The site on this Clostridioides helix-turn-helix domain protein posed a problem of mixed chemistry: a small aliphatic patch lay among charged side chains of both signs, which are costly to strip of water. The starting design was a 65-residue minibinder. Every structure and binding outcome described here was predicted, and none was measured.

Target sequence: MSEKDGIIRLNLIELRKILKLTQEEMSASLKISRSNYGNIETGKVGLTERVKSDICDIYNVNKEWLETGTGEIFSKESNCGKKIN

Starting binder sequence: SILEALRPFLGDDEVYEALRAQIEADGADDDNDIQATADLFIYKNFGLKKVEEASKVIDRAKAAS

Here is the predicted structure of the unmutated complex.
């Protein structure tokens, strides 16, 4: 039982609103039922490590932001400060 | 409805109207999405503790209907 689950679901809701997706669209992307996804957002079902990882991979979201709300939301752009040429 | 259950909980008509506007702007008309929208709104305006209280109010409204 982690109290962080309460924060994570809220950040998940914010992410979905930023992406302008419905619960159905987002659940389809995560390959879970709309029912299960809705329960995750309302806090009735915990956000598993697997689903968290899928969110980060699919939407290029920083896991730190998803878990804490701090830092940048997306890592979609490459962090090209390390270009070789 | 979820909004009606939240009105006395919020206690401020300006806050209530702002929430209502946010729900309309998001196009949330399903109870789960309305609850999610309300939870996020309350979190951003009042913090996590208030959201936990609001979620219980919302859950009772959905279950008791």

In the starting model, binder helix 3 laid Ala36, Leu40 and Tyr43 across the patch formed by target Leu10 and Ile13. Around them, binder Asp33 formed salt bridges with target Arg16 and Lys17, binder Asp39 with target Arg9, and binder Lys44 with target Glu14. Helix 2, helix 4 and a loop supplied further contacts. A script chose changes to the binder, and each mutant was compared with its parent, the best design up to that point.

## Mutant 1

When Val51Trp was introduced, the predicted complex was weaker. In helix 4, valine had rested against target Leu10, whereas tryptophan also reached target Gly6 and Arg9. The broader contact brought no benefit, possibly because the bulky indole fitted awkwardly between the helices. The change was dropped.

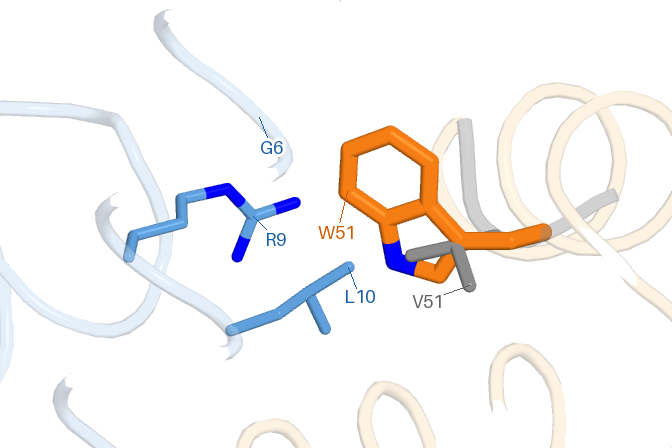
Val51Trp beside target Gly6, Arg9 and Leu10, with the old side chain in gray, the new one in orange and target residues in blue. The close-ups each come from a single predicted structure, whose polar contacts are dashed; the text counts only contacts that most of the models share.

## Mutant 2

Calculations indicated that Asp31Pro, Val51Ala and Ser55Leu together were roughly neutral toward complex formation. Position 31 made no stable target contact in either form. Ala51 only grazed target Arg9 and Leu10, and position 55 exchanged a hydrogen bond to target Arg9 for packing against target Thr42. Binder Asp39 and Leu48 gained packing, while binder Gln35 lost it. These shifts may have offset one another, and the parent was kept.

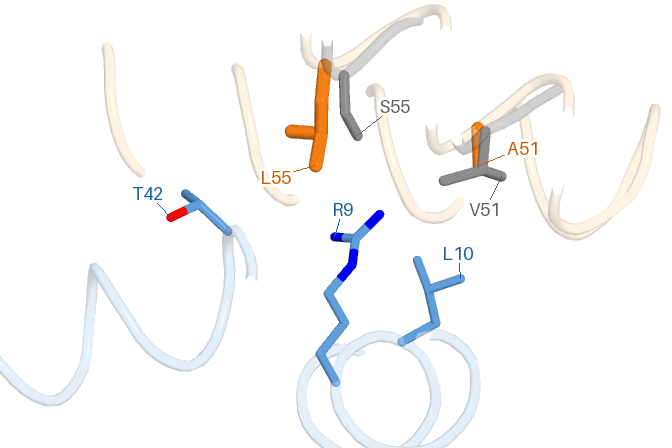
Ser55Leu and Val51Ala with target Arg9, Leu10 and Thr42.

## Mutant 3

The mutant carrying Thr37Asp, Val51Glu and Ser55Glu was predicted to associate far less readily than the parent and was discarded. It could not be placed reliably on the target. In the parent, Thr37 and Ser55 had hydrogen-bonded to target Lys17 and Arg9, respectively, and Val51 had covered target Leu10. A carboxylate against that leucine was one plausible cost, although no change was isolated.

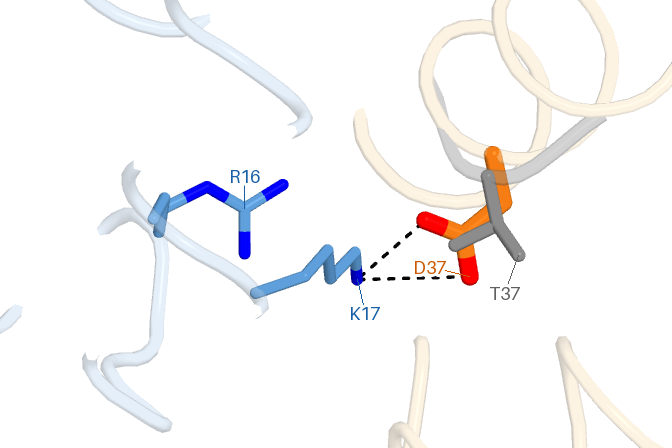
Thr37Asp near target Arg16 and Lys17.

## Mutant 4

With Asp33Lys, Asp39Arg and Leu48Phe, the modelled complex was far weaker, and its geometry was uncertain. Asp33 had paired with target Arg16 and Lys17, and Asp39 with target Arg9, so the charge reversals probably turned attraction into repulsion. Leu48 had only brushed target Gly6, Ile7 and Leu10, and the effect of enlarging it could not be separated. The parent was retained.

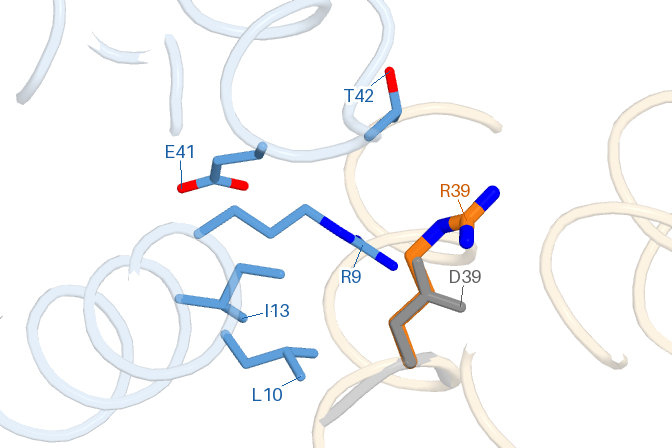
Asp39Arg, laid onto the parent's pose, with target Arg9, Leu10, Ile13, Glu41 and Thr42.

## Mutant 5

Asp33Gln, Asp39Ile and Leu40Asn were computed to disfavor complex formation strongly and were rejected. No dependable binding mode emerged. The first two changes removed acids facing target Arg16, Lys17 and Arg9, while the third put a polar amide where leucine had lain against target Ile13 and Glu14. Charge pairing and nonpolar packing probably suffered together.

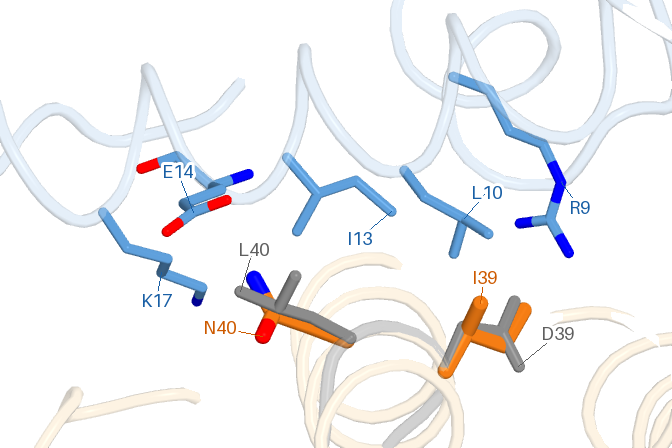
Leu40Asn and Asp39Ile, superimposed on the parent's pose, near target Arg9, Leu10, Ile13, Glu14 and Lys17.

## Mutant 6

The Asp26Glu, Ala36Glu and Leu40Tyr mutant was expected to bind much less readily than the parent, which remained in place. Its position on the target was unresolved. Asp26Glu preserved the charge that had paired with target Lys17. Ala36, however, had fitted against target Ile13 and Glu41, where glutamate could bring both crowding and repulsion. Tyr40 may also have been too large for the space beside target Ile13.

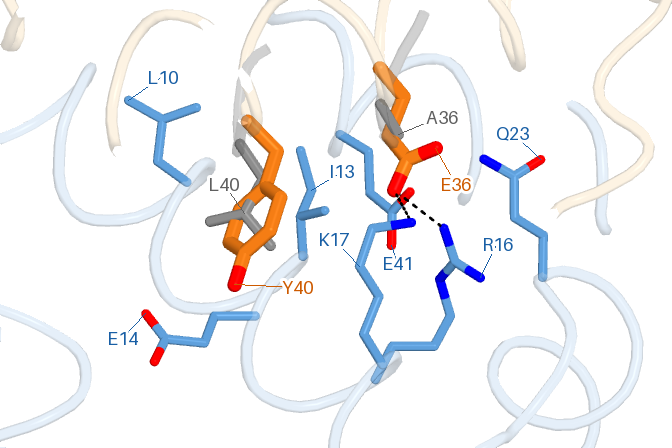
Ala36Glu and Leu40Tyr among target residues including Ile13, Glu14, Lys17 and Glu41.

## Mutant 7

Introducing Asp26Lys, Tyr43Lys and Asp59Thr made the predicted complex much weaker, with no trustworthy arrangement of the chains. Binder Asp26 and Asp59 had formed salt bridges with target Lys17 and target Lys44, respectively, and Tyr43 had covered target Leu10. Losing the acids, losing the aromatic cover and adding positive charge near a basic surface could each have contributed. None of the changes was kept.

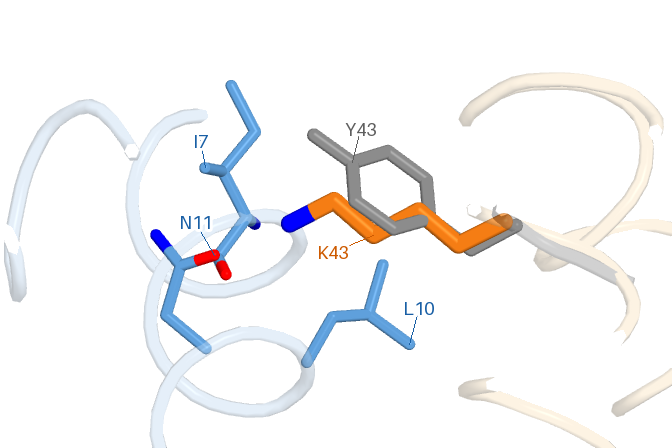
Tyr43Lys, placed on the parent's pose, beside target Ile7, Leu10 and Asn11.

## Mutant 8

In the calculations, Asp39Glu, Leu40His and Lys44Asn strongly disfavored binding, and they were set aside. The model settled on no reliable orientation. Glu39 kept the charge that had paired with target Arg9, but on a longer arm. His40 brought a polar ring to the position facing target Ile13, and Asn44 could not sustain the salt bridge to target Glu14. The latter two seemed the likelier causes on chemical grounds.

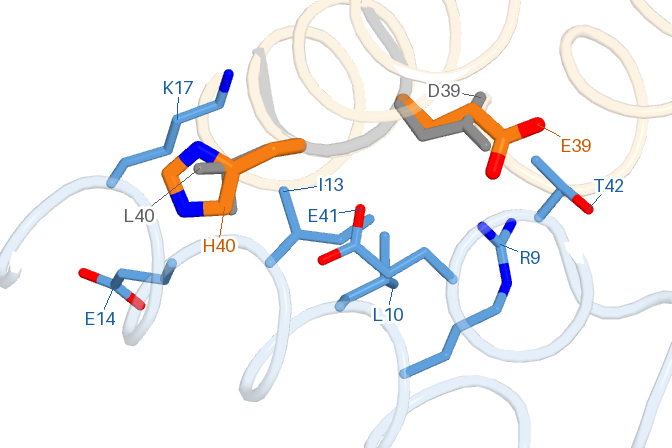
Leu40His and Asp39Glu, overlaid on the parent's pose, with target residues including Arg9, Ile13 and Glu14.

## Mutant 9

The Phe41Trp mutant was predicted to associate about as readily as the parent. Although this position lay in binder helix 3, neither ring made a persistent target contact, which was consistent with the neutral result. The change was not adopted.

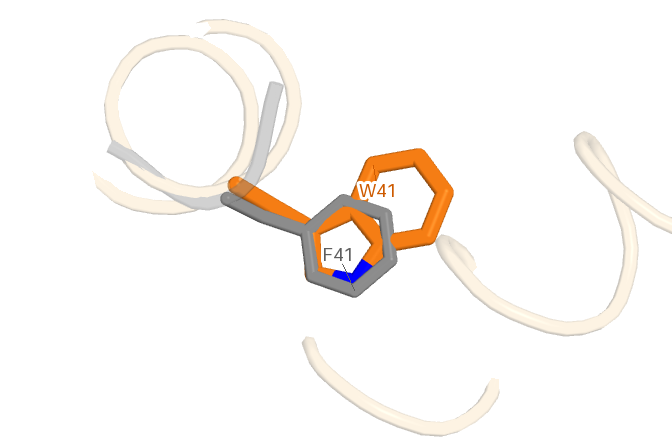
Phe41Trp, with no target residue close enough to be drawn.

## Mutant 10

When Ile23Val, Ser55Leu and Lys62Leu were introduced, the predicted complex was tighter. Position 23, in helix 2, had no lasting target contact before or after. Leu55 gave up serine's hydrogen bond to target Arg9 and lightly touched that residue and target Thr42, while binder Asn32 gained packing against target Gly38. Binder Lys62 had sat close to target Lys44, so its replacement may have relieved repulsion, though it was not tested alone. This mutant became the parent.

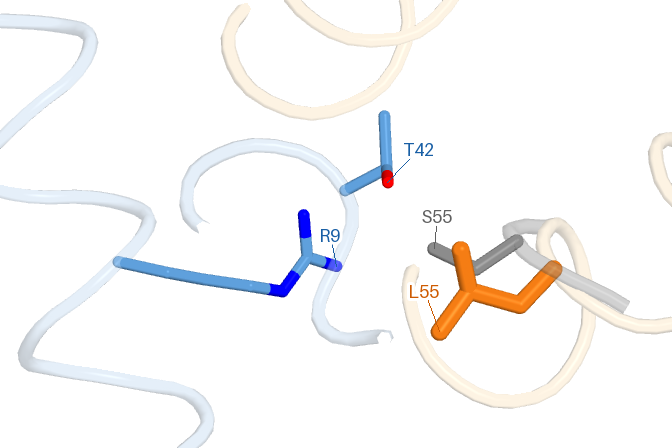
Ser55Leu beside target Arg9 and Thr42.

## Mutant 11

Calculations indicated that Asp39Ile, Lys44Ser and Glu52Gly greatly disfavored complex formation, leaving the binding mode undefined. The first two changes removed the salt-bridge partners of target Arg9 and Glu14, a likely source of the loss. Glu52 had not engaged the target steadily, but glycine there could have loosened helix 4. The parent was kept.

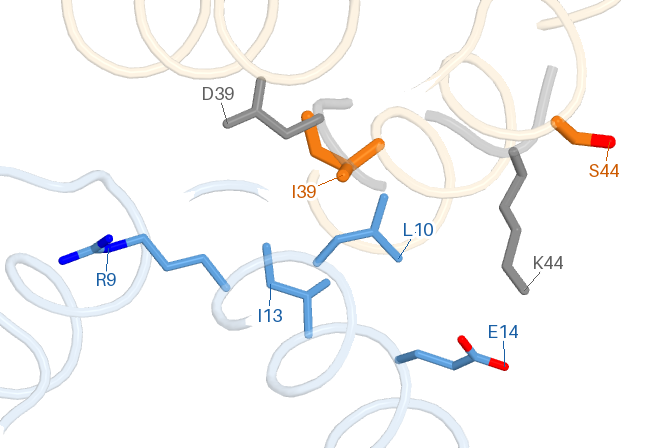
Asp39Ile and Lys44Ser with target Arg9, Leu10, Ile13 and Glu14.

## Mutant 12

The Asp30Glu mutant was expected to bind about as readily as the parent. This loop aspartate had paired with target Arg34 in the starting design, but in the current parent it only skimmed target Gln23. Glutamate restored the salt bridge, and binder Asn32 gained packing against target Thr42. The ion pair apparently added little, and the change was not carried forward.

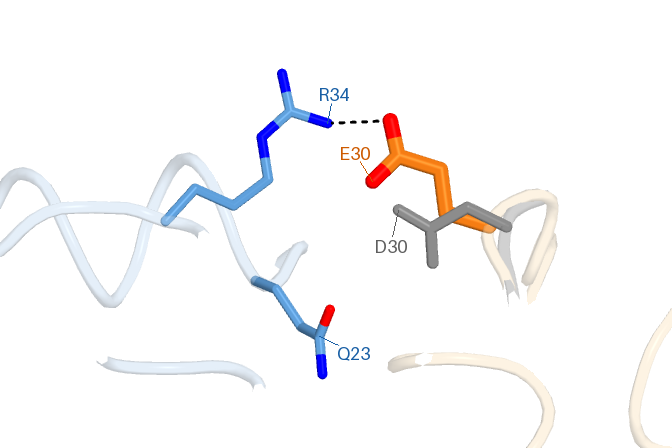
Asp30Glu near target Gln23 and Arg34.

## Mutant 13

With Gln35Ile, Asp39Tyr and Leu40Arg, the computed complex was far weaker and had no well-defined geometry. Gln35 had leaned on target Thr42, Asp39 had paired with target Arg9, and Leu40 had contacted target Ile13 and Glu14. Arginine might in principle have paired with that glutamate, but the added bulk and lost acid probably outweighed any such gain. The mutant was discarded.

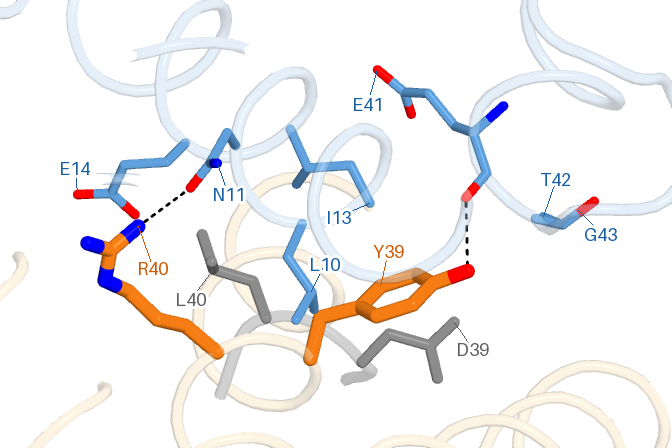
Leu40Arg and Asp39Tyr with target residues including Leu10, Ile13, Glu14 and Thr42.

## Mutant 14

Asn32Asp, Lys44Arg and Leu55Lys were calculated to disfavor complex formation and were not retained. Arg44 preserved the salt bridge to target Glu14. Position 32 lost its packing against target Gly38 and only just reached target Gln23, while Lys55 lay against target Gly43. Binder Val51 gained packing against target Leu10, but binder Ala36 lost it against target Glu41. The contacts suggested a shifted fit without identifying which change was responsible.

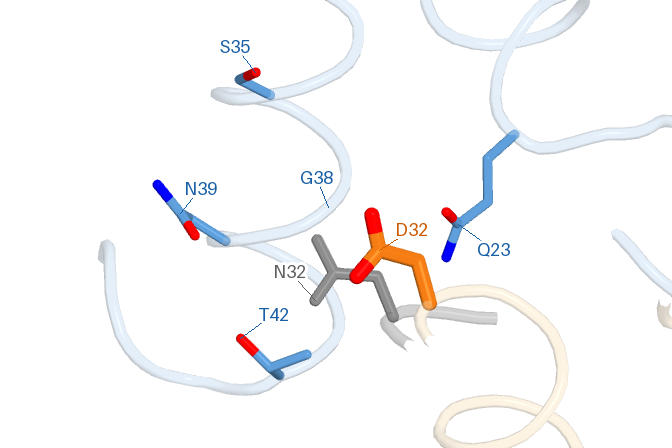
Asn32Asp with target Gln23, Ser35, Gly38, Asn39 and Thr42.

## Mutant 15

The mutant combining Asn32Asp, Leu40Phe and Val51Ala was predicted to associate far less readily than the parent and was rejected. Asp32 gained a backbone hydrogen bond to target Gln23 and a salt bridge with target Arg34, and position 51 remained marginal. Phe40, however, contacted target Leu10 in place of Ile13, and binder Asp33 lost its interactions with target Lys17 and Gln23. The larger ring may have displaced helix 3 at a cost that the new polar contacts could not repay.

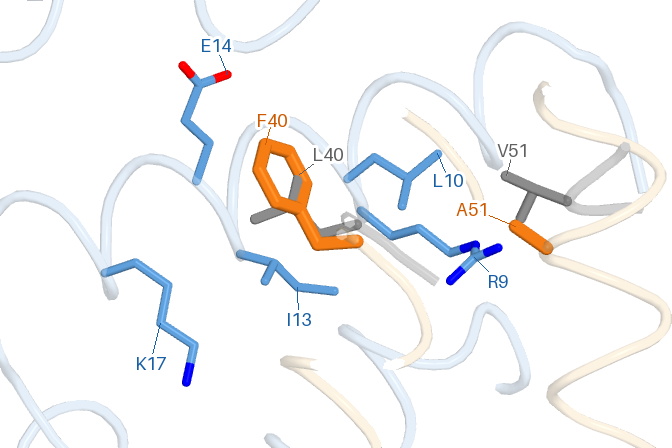
Leu40Phe and Val51Ala beside target Arg9, Leu10, Ile13, Glu14 and Lys17.

## Mutant 16

When Asp30Lys was introduced, the modelled complex was tighter. Aspartate had made only glancing contact with target Gln23, whereas lysine lay against target Arg34, bringing like charges together. The contacts did not readily explain the gain, although packing by the lysine's methylene groups or an altered loop shape may have helped. This mutant became the parent.

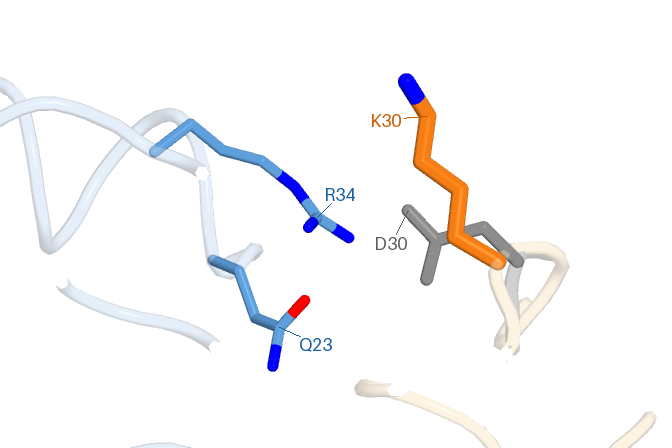
Asp30Lys near target Gln23 and Arg34.

## Mutant 17

Calculations indicated that Lys30Gly, Phe41Trp and Val51Ala together favored complex formation, and all three were carried forward. None of the new residues contacted the target steadily. Instead, binder Asp29 gained a backbone hydrogen bond to target Arg34, and binder Asn32 hydrogen-bonded to target Gln23 and the backbone of target Gly38. Glycine removed the positive charge beside Arg34 and may have let the loop settle. Phe41Trp alone had been neutral in an earlier parent, but the contributions here were not separated.

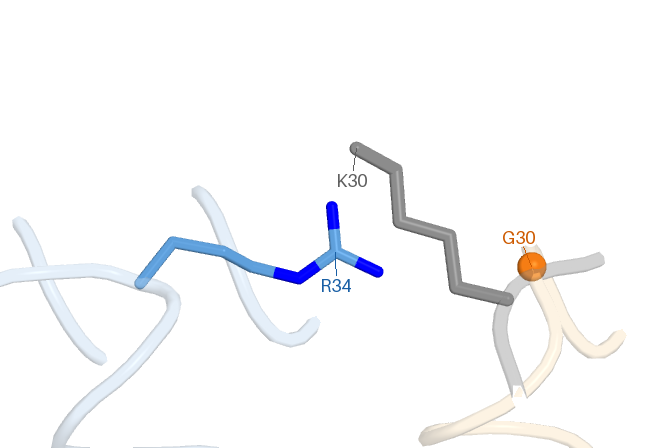
Lys30Gly beside target Arg34.

## Final design and site preferences

Mutant 17 was the best design overall. It carried Ile23Val, Asp30Gly, Phe41Trp, Val51Ala, Ser55Leu and Lys62Leu, and was predicted to bind far better than the starting design, with a confidently modelled interface.

Final binder sequence: SILEALRPFLGDDEVYEALRAQVEADGADGDNDIQATADLWIYKNFGLKKAEEALKVIDRALAAS

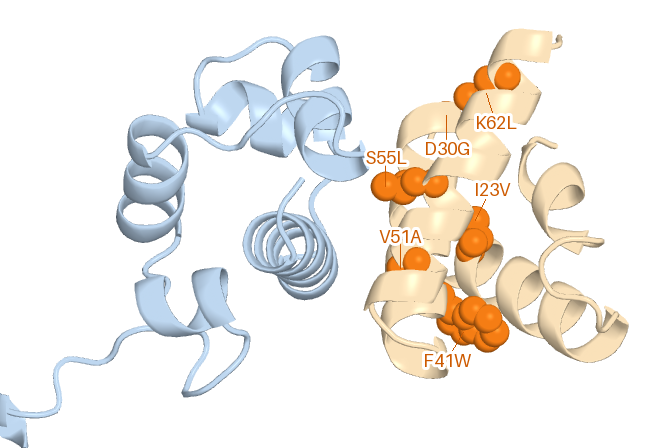
The whole final complex, with the target in pale blue, the binder in pale orange and side chains that differ from the start as orange spheres.

The predictions favored an interface carried by binder helix 3. Its nonpolar center comprised a small Ala36 and an aliphatic Leu40 against target Ile13, with an aromatic Tyr43 over target Leu10. Complementary charges surrounded it: Asp33 for target Arg16 and Lys17, Asp39 for target Arg9, and binder Lys44 for target Glu14. Neutral polar groups completed the face, with Asn32 hydrogen-bonding to target Gln23, Gly38 and Thr42, and Thr37 to target Lys17.

The predicted gains came from changes around this face, mostly in combination. In helix 4, the favored design set Leu48 against target Glu3 and Gly6, Leu55 against target Arg9 and Thr42, and Asp59 opposite target Lys44, with a small residue at 51 and an uncharged one at 62. Loop position 30 needed no acid.

The predictions argued against tryptophan at binder position 51, against removing or reversing the acids at 33 and 39, and against polar, charged or aromatic replacements for Leu40. Every mutant that altered Asp33, Asp39 or Leu40 was predicted to bind far worse, although each also carried other changes. Overall, they favored preserving the contact face of helix 3 while adjusting the loop and helix 4 beside it.